# Substitutions at a minibinder interface with dTTP/UTP pyrophosphatase

A tyrosine projecting from a helix is the landmark of this site on the dTTP/UTP pyrophosphatase from Peptoniphilaceae. Hydrophobic side chains and glutamines surround it, and a partly charged strand lies nearby. A 64-residue minibinder was varied against this surface, with each new design made from, and compared with, the best design so far. All structures and effects described here came from structure prediction, not measurement, and real binding may differ.

Target sequence: MGLILASNSPRRKAILQREGIAFTAISPNFEEEQIRRSKPEIYVMQLAYQKAMRVREQHPKDVILAADTVVVLGEEILGKPRDRKDAESMLSRLRGRTHRVLSGYCILGKEKYVDYEETRVHFPDFSDESMAAYLDRDLYADKAGAYGLQDITEFMVQIDGSYDNVVGLPVEAIRAHL

Starting binder sequence: MRRISLDELKKYLKKKYGDRVDVFFAKNYVVLVLFDDENGRMYAFKGFPKSDEELLEKIEEVLK

A model of the two together, with the target as the first chain:
């Protein structure tokens, strides 16, 4: 019996490694388009659950951990940008505002847990030049809301909650269940 | 008056519906998972109903 992280995310792997938690990473090979977008909290919990269940099929004796993370402005889920123009649009909409980052998580072991964590993120009214400088670093394409908190150096970001939740794994909440 | 525990609720649902359903208490939600085939579909009720009767009614509504 061991821990399996049902994710390919380098960021989630790095968080577990930093915490000294031993794991094997296995891709859930799950088509997220199968899950209808709904209330953001439900959506991320459902995705985390489905990913964990997919991996559990082949690993019924292991503890499975899965997560899913979204950026939410108001009630709108911001996905990964399609291109640079879409990324500019997303960052412009987040500029000068407070948004939420939600991570759903699922742990399937002797005990089973499905829950989510929310972190509030405040973006300053950064300049167009700072936005362009960030986007020129080409780090936005694989990230919801067109940003990774761990990557931003062009402007200061304030958060209320867990840094790791924004990065992609609410490890503080998850450790209590491992 | 008295709130059903998660364990009691899981036992009740398992007895009545077998392995086709499971339930979780998340932040601000009661979460229900239905297994029609191999896929689970998730439903959630925001807040905790004021009574066990109301909770069970909401769950039964989804299951029927």
């Amino acid at each position: 019996m061991g821990l399996i992280l049902a994710s390919n995310s380098p960021r989630r792997k790095a968080i577990l490694q930093r915490e000294g938690i031993a794991f094997t990473a296995i891709s859930p090979n799950f088509e997220e388009e199968q899950i209808r977008r709904s209330k953001p909290e439900i959506y991320v919990m459902q995705l985390a659950y489905q990913k964990a269940m997919r991996v559990r099929e082949q690993h019924p004796k292991d503890v499975i951990l899965a997560a899913d993370t979204v950026v939410v402005l108001g009630e709108e889920i911001l996905g990964k940008p399609r291109d640079r123009k879409d990324a500019e649009s997303m960052l412009s909409r987040l500029r000068g505002r407070t948004h939420r980052v939600l991570s759903g998580y699922c742990i399937l072991g002797k005990e089973k847990y499905v829950d989510y964590e929310e972190t509030r993120v405040h973006f300053p009214d950064f300049s167009d030049e700072s936005m362009a400088a960030y986007l020129d670093r080409d780090l936005y394409a694989d990230k919801a809301g067109a940003y990774g908190l761990q990557d931003i150096t062009e402007f200061m970001v304030q958060i209320d909650g867990s840094y790791d939740n924004v990065v992609g794994l609410p490890v503080e909440a998850i450790r209590a269940h491992l | 008056m008295r709130r059903i525990s998660l364990d009691e609720l899981k036992k009740y649902l398992k007895k009545k519906y077998g392995d086709r359903v499971d339930v979780f208490f998340a932040k601000n939600y009661v979460v229900l998972v239905l297994f029609d085939d191999e896929n689970g579909r998730m439903y959630a009720f925001k807040g905790f109903p004021k009574s066990d009767e109301e909770l069970l009614e909401k769950i039964e509504e989804v299951l029927k």

In the starting model, three binder strands faced the target. Binder F24, V33, F35 and M42 gathered around the tyrosine, target Y49, while binder A26, V31 and M42 lay against target M45. Binder K27 and N28, in the loop joining the first two strands, met the target strand at D115 to E117.

## The loop at the target strand and nearby strand positions

The first design carried K27→Y, and its predicted binding outlook was negative. The lysine had formed salt bridges with target D115 and E117, and hydrogen bonds with D115 and the backbone of Y116. With tyrosine, the binder could not be placed reliably. Removing a positive charge beside acidic residues was a plausible cause, and lysine was retained.

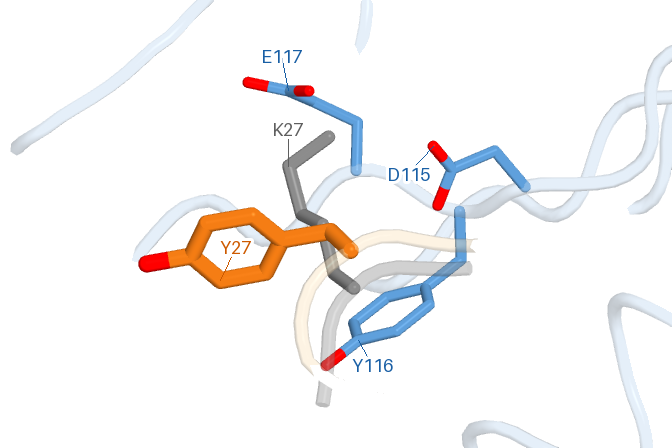
Binder K27→Y beside target D115, Y116 and E117, with the old side chain in gray, the new one in orange and target residues in blue. Each close-up shows one of several predicted models, with close polar atoms joined by dashes; a bond that most other predictions lack is treated as absent in the text.

Within the binder, N28→Q/M42→V decreased the predicted affinity for the target. N28 had hydrogen-bonded to target Y116, and M42, on the third strand, had rested against target M45, Q46 and Y49. A longer amide may have misplaced the hydrogen bond, or the short, branched valine may have failed to reach the helix. The modelled complex was too uncertain to distinguish these possibilities, and neither substitution was kept.

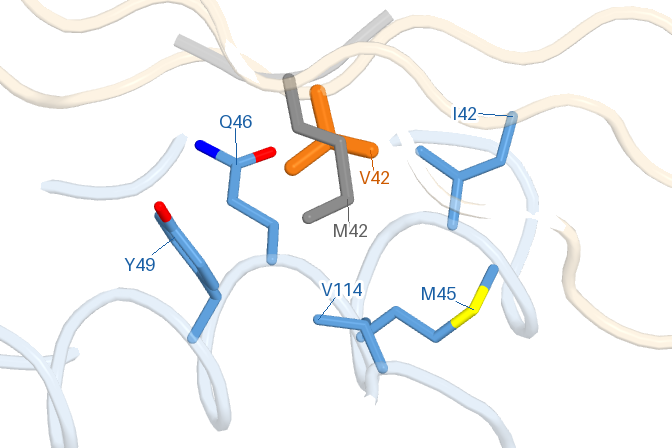
Binder M42→V with target I42, M45, Q46, Y49 and V114.

The A26→K/K27→W variant was expected to bind far worse than the starting design. Binder A26, on the first strand, had fitted its methyl group against target M45 and D115. The pair put a long, charged chain at that spot and replaced the neighbouring salt-bridging lysine with a bulky ring. No dependable arrangement emerged, so crowding and lost charge pairing remained inferences. The variant was discarded.

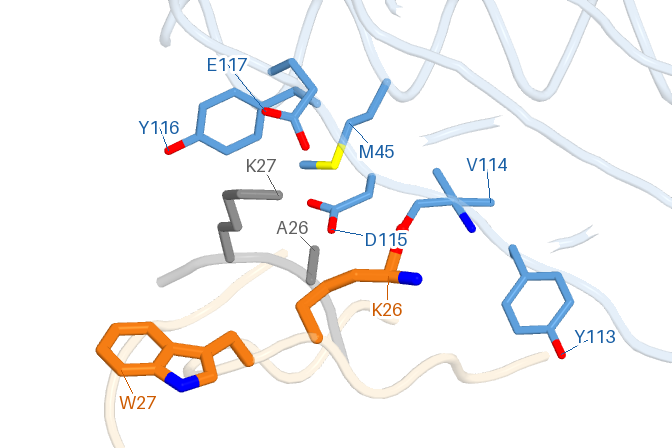
Binder A26→K/K27→W near target M45 and residues Y113 to E117.

## The first and third strands

For R41→D/A44→G, both on the third strand, the computed binding outlook was positive. Binder R41 had only grazed target Q46 and Q50, and the aspartate grazed Q46 alone. Glycine gave up most of the alanine's contact with target I42. Elsewhere, binder K27 lost its salt bridge to target D115 and its hydrogen bond to the Y116 backbone, but bonded to Y116 through its own backbone.

These contacts did not readily explain the gain, and neither substitution was tested alone. Both were carried forward in what became the best design so far.

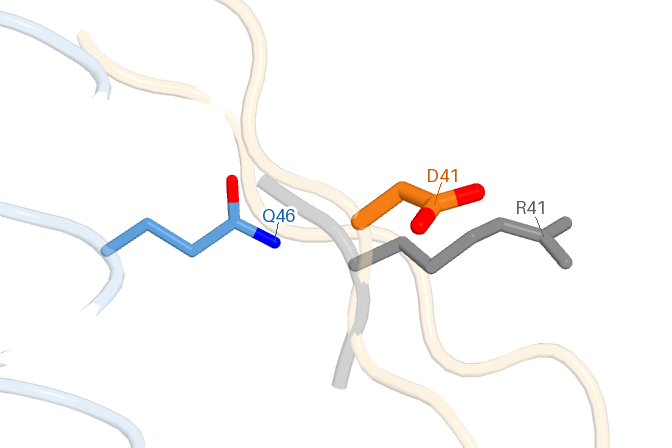
Binder R41→D beside target Q46.

On the first strand, F25→W/A26→N lowered the modelled affinity. Binder F25 had brushed target V114, whereas tryptophan made no consistent contact. The asparagine hydrogen-bonded to target D115 and the V114 backbone but lacked the alanine's contact with M45. The binder also shifted, and its K27 and N28 lost their hydrogen bonds to target Y116. The new bonds apparently did not compensate for these losses, and the pair was dropped.

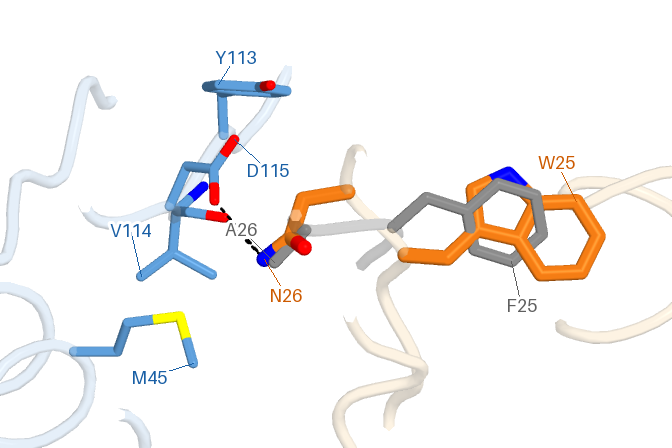
Binder F25→W/A26→N with target M45, Y113, V114 and D115.

A variant with A26→M/K46→D was predicted to bind far worse than the best design so far. Binder K46 had only marginal contact with target K39, and an acid there might in principle have offered attraction. Methionine, however, needed much more room than alanine against target M45 and D115. Crowding was one possible explanation, but the binder's position was unresolved and the two effects could not be separated. Neither substitution was adopted.

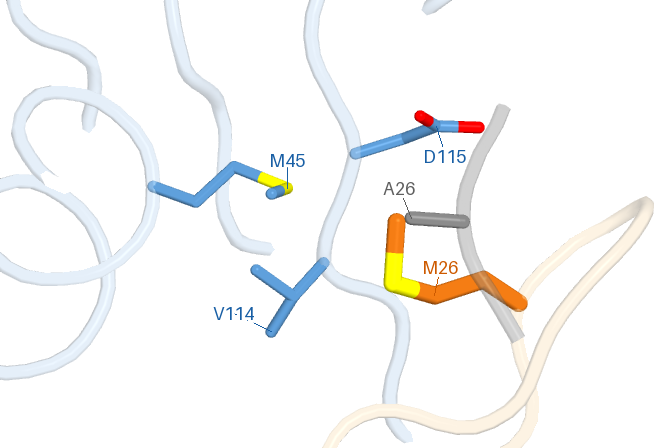
Binder A26→M with target M45, V114 and D115.

The predicted binding outlook for M42→F was neutral. The methionine by then touched target I42, M45, Q46 and Y49, and phenylalanine preserved these contacts while also reaching V114. This largely hydrophobic patch seemed to accept a flexible chain or an aromatic ring about equally. Methionine stayed in place.

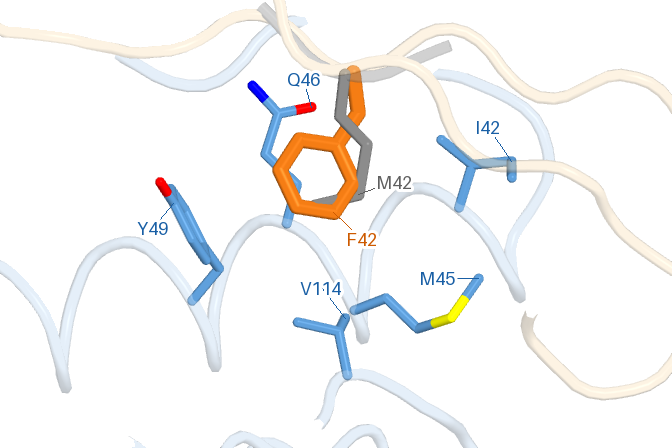
Binder M42→F among target I42, M45, Q46, Y49 and V114.

Made alone, A26→N reduced the computed affinity. Asparagine again exchanged contact with target M45 for hydrogen bonds to D115 and the V114 backbone. Binder D22 gained a salt bridge to target K112, and binder K27 recovered its earlier bonds to D115 and the Y116 backbone, but K27 lost its packing and its own backbone bond to Y116. A polar amide must shed water to enter such a site, which may have offset the added bonds. Alanine was retained.

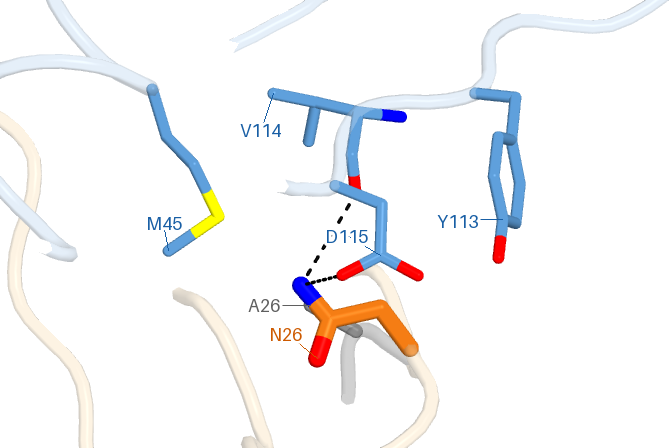
Binder A26→N beside target M45, Y113, V114 and D115.

The K27→G/M42→F variant was modelled as binding worse. Glycine kept the backbone hydrogen bond to target D115 but lost the lysine's contacts with Y116 and its salt bridge to E117. Phenylalanine left target I42, reached V114 and made a backbone hydrogen bond to Q46. Binder N28, V31 and V33 also lost contacts with target Y116, M45 and Y49, respectively. Because M42→F alone had been neutral, the glycine was the likelier cause. The pair was not kept.

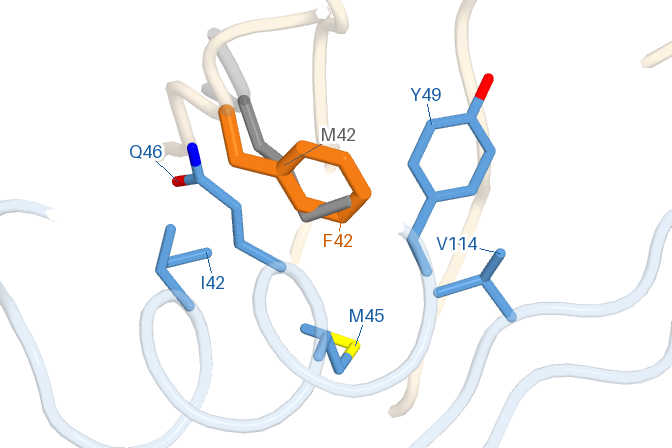
Binder M42→F shown with target I42, M45, Q46, Y49 and V114.

For A26→L/F35→H, the computed binding outlook was strongly negative. Leucine still touched target M45 and D115, and histidine, on the second strand, kept the ring contact with target Y49 and added a hydrogen bond to it. Binder D22 paired with target K112, but binder K27 lost its backbone bonds to D115 and Y116 and its packing against Y116. The larger leucine may have pushed the loop away, although a cost from histidine could not be excluded. Both were set aside.

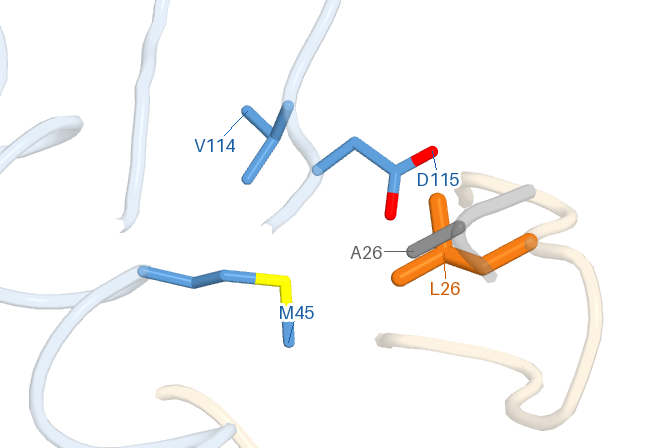
Binder A26→L with target M45, V114 and D115.

## The third strand and the target helix

Within the binder, G44→Y decreased the expected affinity. Glycine had scarcely reached target I42, whereas tyrosine lay against both K39 and I42. The salt bridge from binder D22 to target K112 appeared again, but binder V31 lost target M45, and K27 exchanged its own backbone bond to Y116 for one to that residue's backbone. The ring may have propped the sheet away from the helix, and glycine was retained.

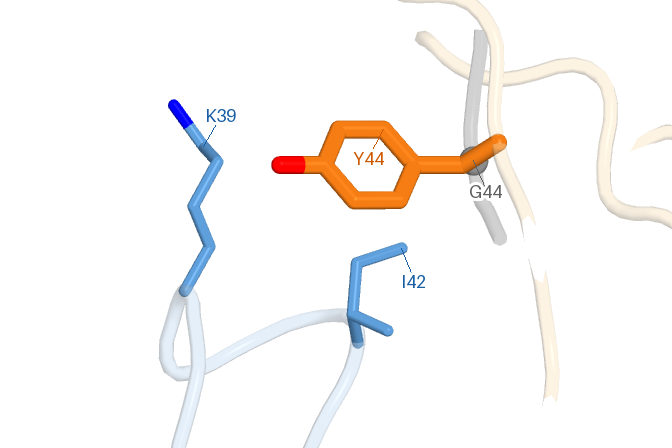
Binder G44→Y beside target K39 and I42.

The G40→I variant was predicted to bind the target better. Glycine had offered only backbone hydrogen bonds, to target Q46 and Q50. Isoleucine preserved them and added packing against Y49 and Q50, with no contacts lost elsewhere. The gain probably came from covering more of the tyrosine with a nonpolar side chain while leaving the existing interface undisturbed. This became the best design so far, and I40 was carried forward with D41 and G44.

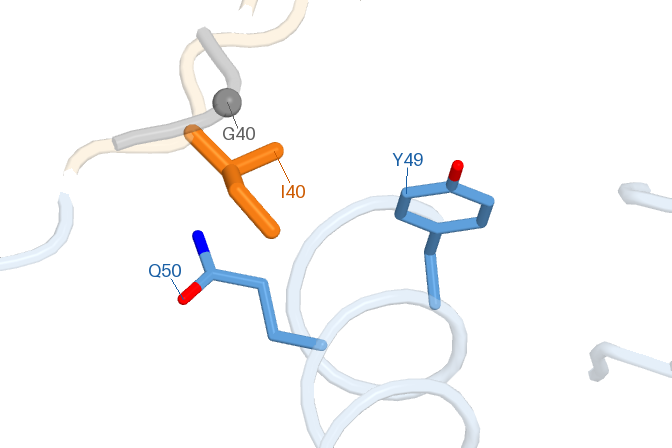
Binder G40→I beside target Y49 and Q50.

The modelled binding outlook for A26→G/M42→K was strongly negative. Glycine removed the methyl group that had met target M45 and D115, while lysine brought a charge to the position facing target I42, M45, Q46 and Y49. The prediction gave no trustworthy placement. Lost packing and the cost of burying a charge were both reasonable explanations, and the pair was rejected.

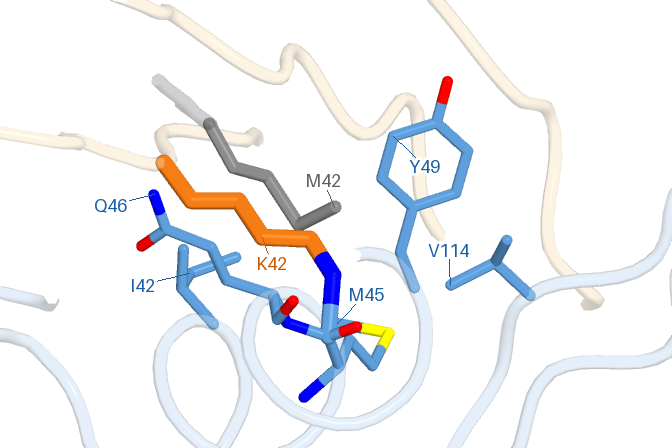
Binder M42→K among target I42, M45, Q46, Y49 and V114.

Repeated in the binder carrying I40, M42→F left the predicted affinity essentially unchanged. Phenylalanine touched the same target residues as methionine, although binder I40 lost its backbone hydrogen bond to target Q50. As before, the ring appeared to be tolerated without advantage, and it was not adopted.

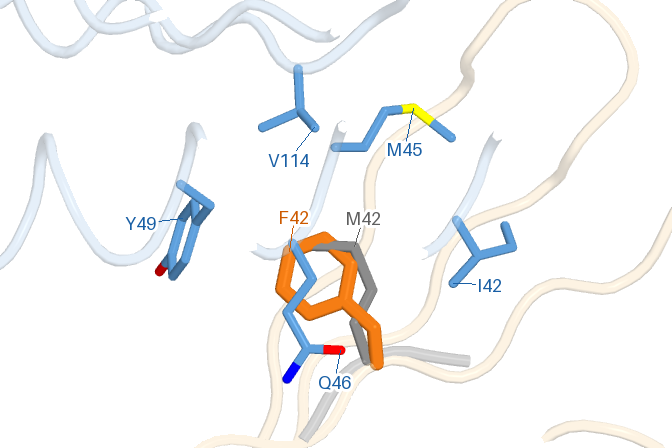
Binder M42→F next to target I42, M45, Q46, Y49 and V114.

The G44→Y variant of the same design was expected to bind far worse. Tyrosine replaced the glycine's slight contact with packing against target I42 and M45. Binder F24 and I40 gained contacts with target Y113 and M53, respectively, and K27 regained its salt bridge to D115. However, binder V31 again lost M45, and target Y116 lost both the K27 backbone bond and its contact with binder Y29. The recurring losses suggested that a large ring here disturbed the seating of the sheet, and glycine stayed.

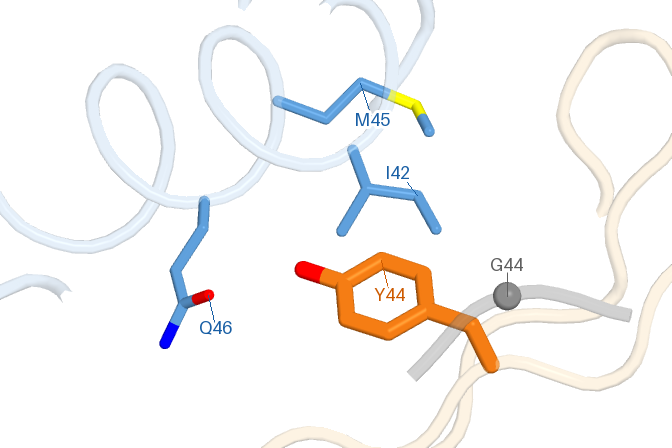
Binder G44→Y with target I42, M45 and Q46.

For Y43→F, the computed binding outlook was neutral. Neither residue made a persistent contact with the target. Side chains alternate between the faces of a strand, so binder position 43 probably pointed away from the interface, where losing a hydroxyl group mattered little. Tyrosine was kept.

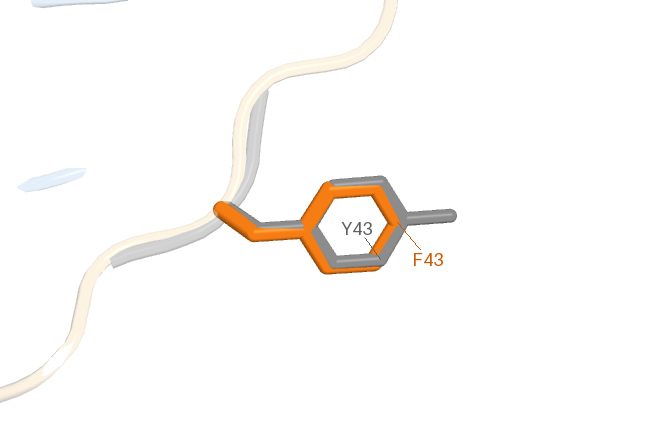
Binder Y43→F, with no target residue near enough to be drawn.

Combined within the binder, M42→F/Y43→F did not appreciably alter the modelled affinity. F42 reproduced the methionine's contacts, F43 remained without a stable partner on the target, and binder I40 again lost its backbone bond to target Q50. The result matched those of the separate substitutions, and the pair was not carried forward.

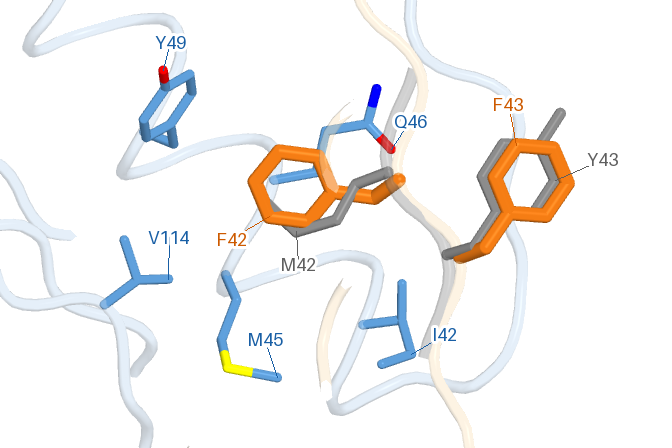
Binder M42→F/Y43→F with target I42, M45, Q46, Y49 and V114.

## The interface as a whole

The best design overall carried G40→I/R41→D/A44→G. It was predicted to bind far better than the starting design, and its interface was modelled with confidence.

Final binder sequence: MRRISLDELKKYLKKKYGDRVDVFFAKNYVVLVLFDDENIDMYGFKGFPKSDEELLEKIEEVLK

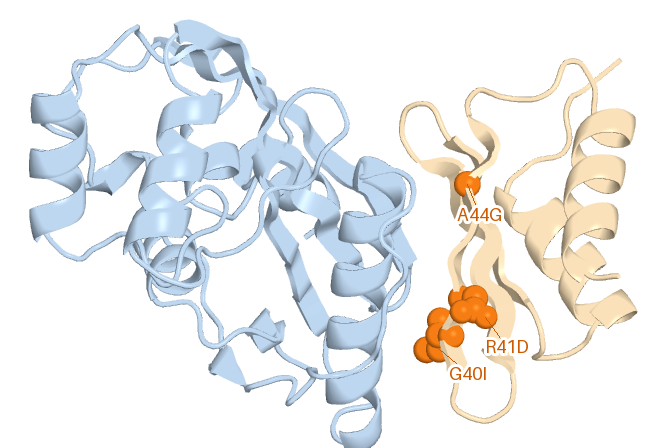
The final complex, with the target in pale blue, the binder in pale orange and side chains that differ from the start as orange spheres.

Along the target helix, the predictions favored nonpolar cover for M45 and Y49. Binder F24, V31, V33, F35 and M42 supplied it, and isoleucine at position 40 extended it while keeping the backbone bonds to target Q46 and Q50. Binder position 42 accepted methionine or phenylalanine, whereas designs with valine or lysine there, each alongside another substitution, fared worse. Glycine was preferred to tyrosine at position 44, though its advantage over alanine was seen only together with D41.

Along the target strand, the predictions favored alanine at binder position 26 and lysine at 27, with the lysine paired to target E117 and its backbone bonded to D115 and Y116. Binder N28 and Y29 also engaged Y116. Every design that altered position 26 or 27 fared worse, although only A26→N and K27→Y were tested alone. The models thus argued against bulk or polarity at position 26, removal of the lysine at 27, a large ring at 44, and new contacts gained at the expense of those with target M45 and Y116.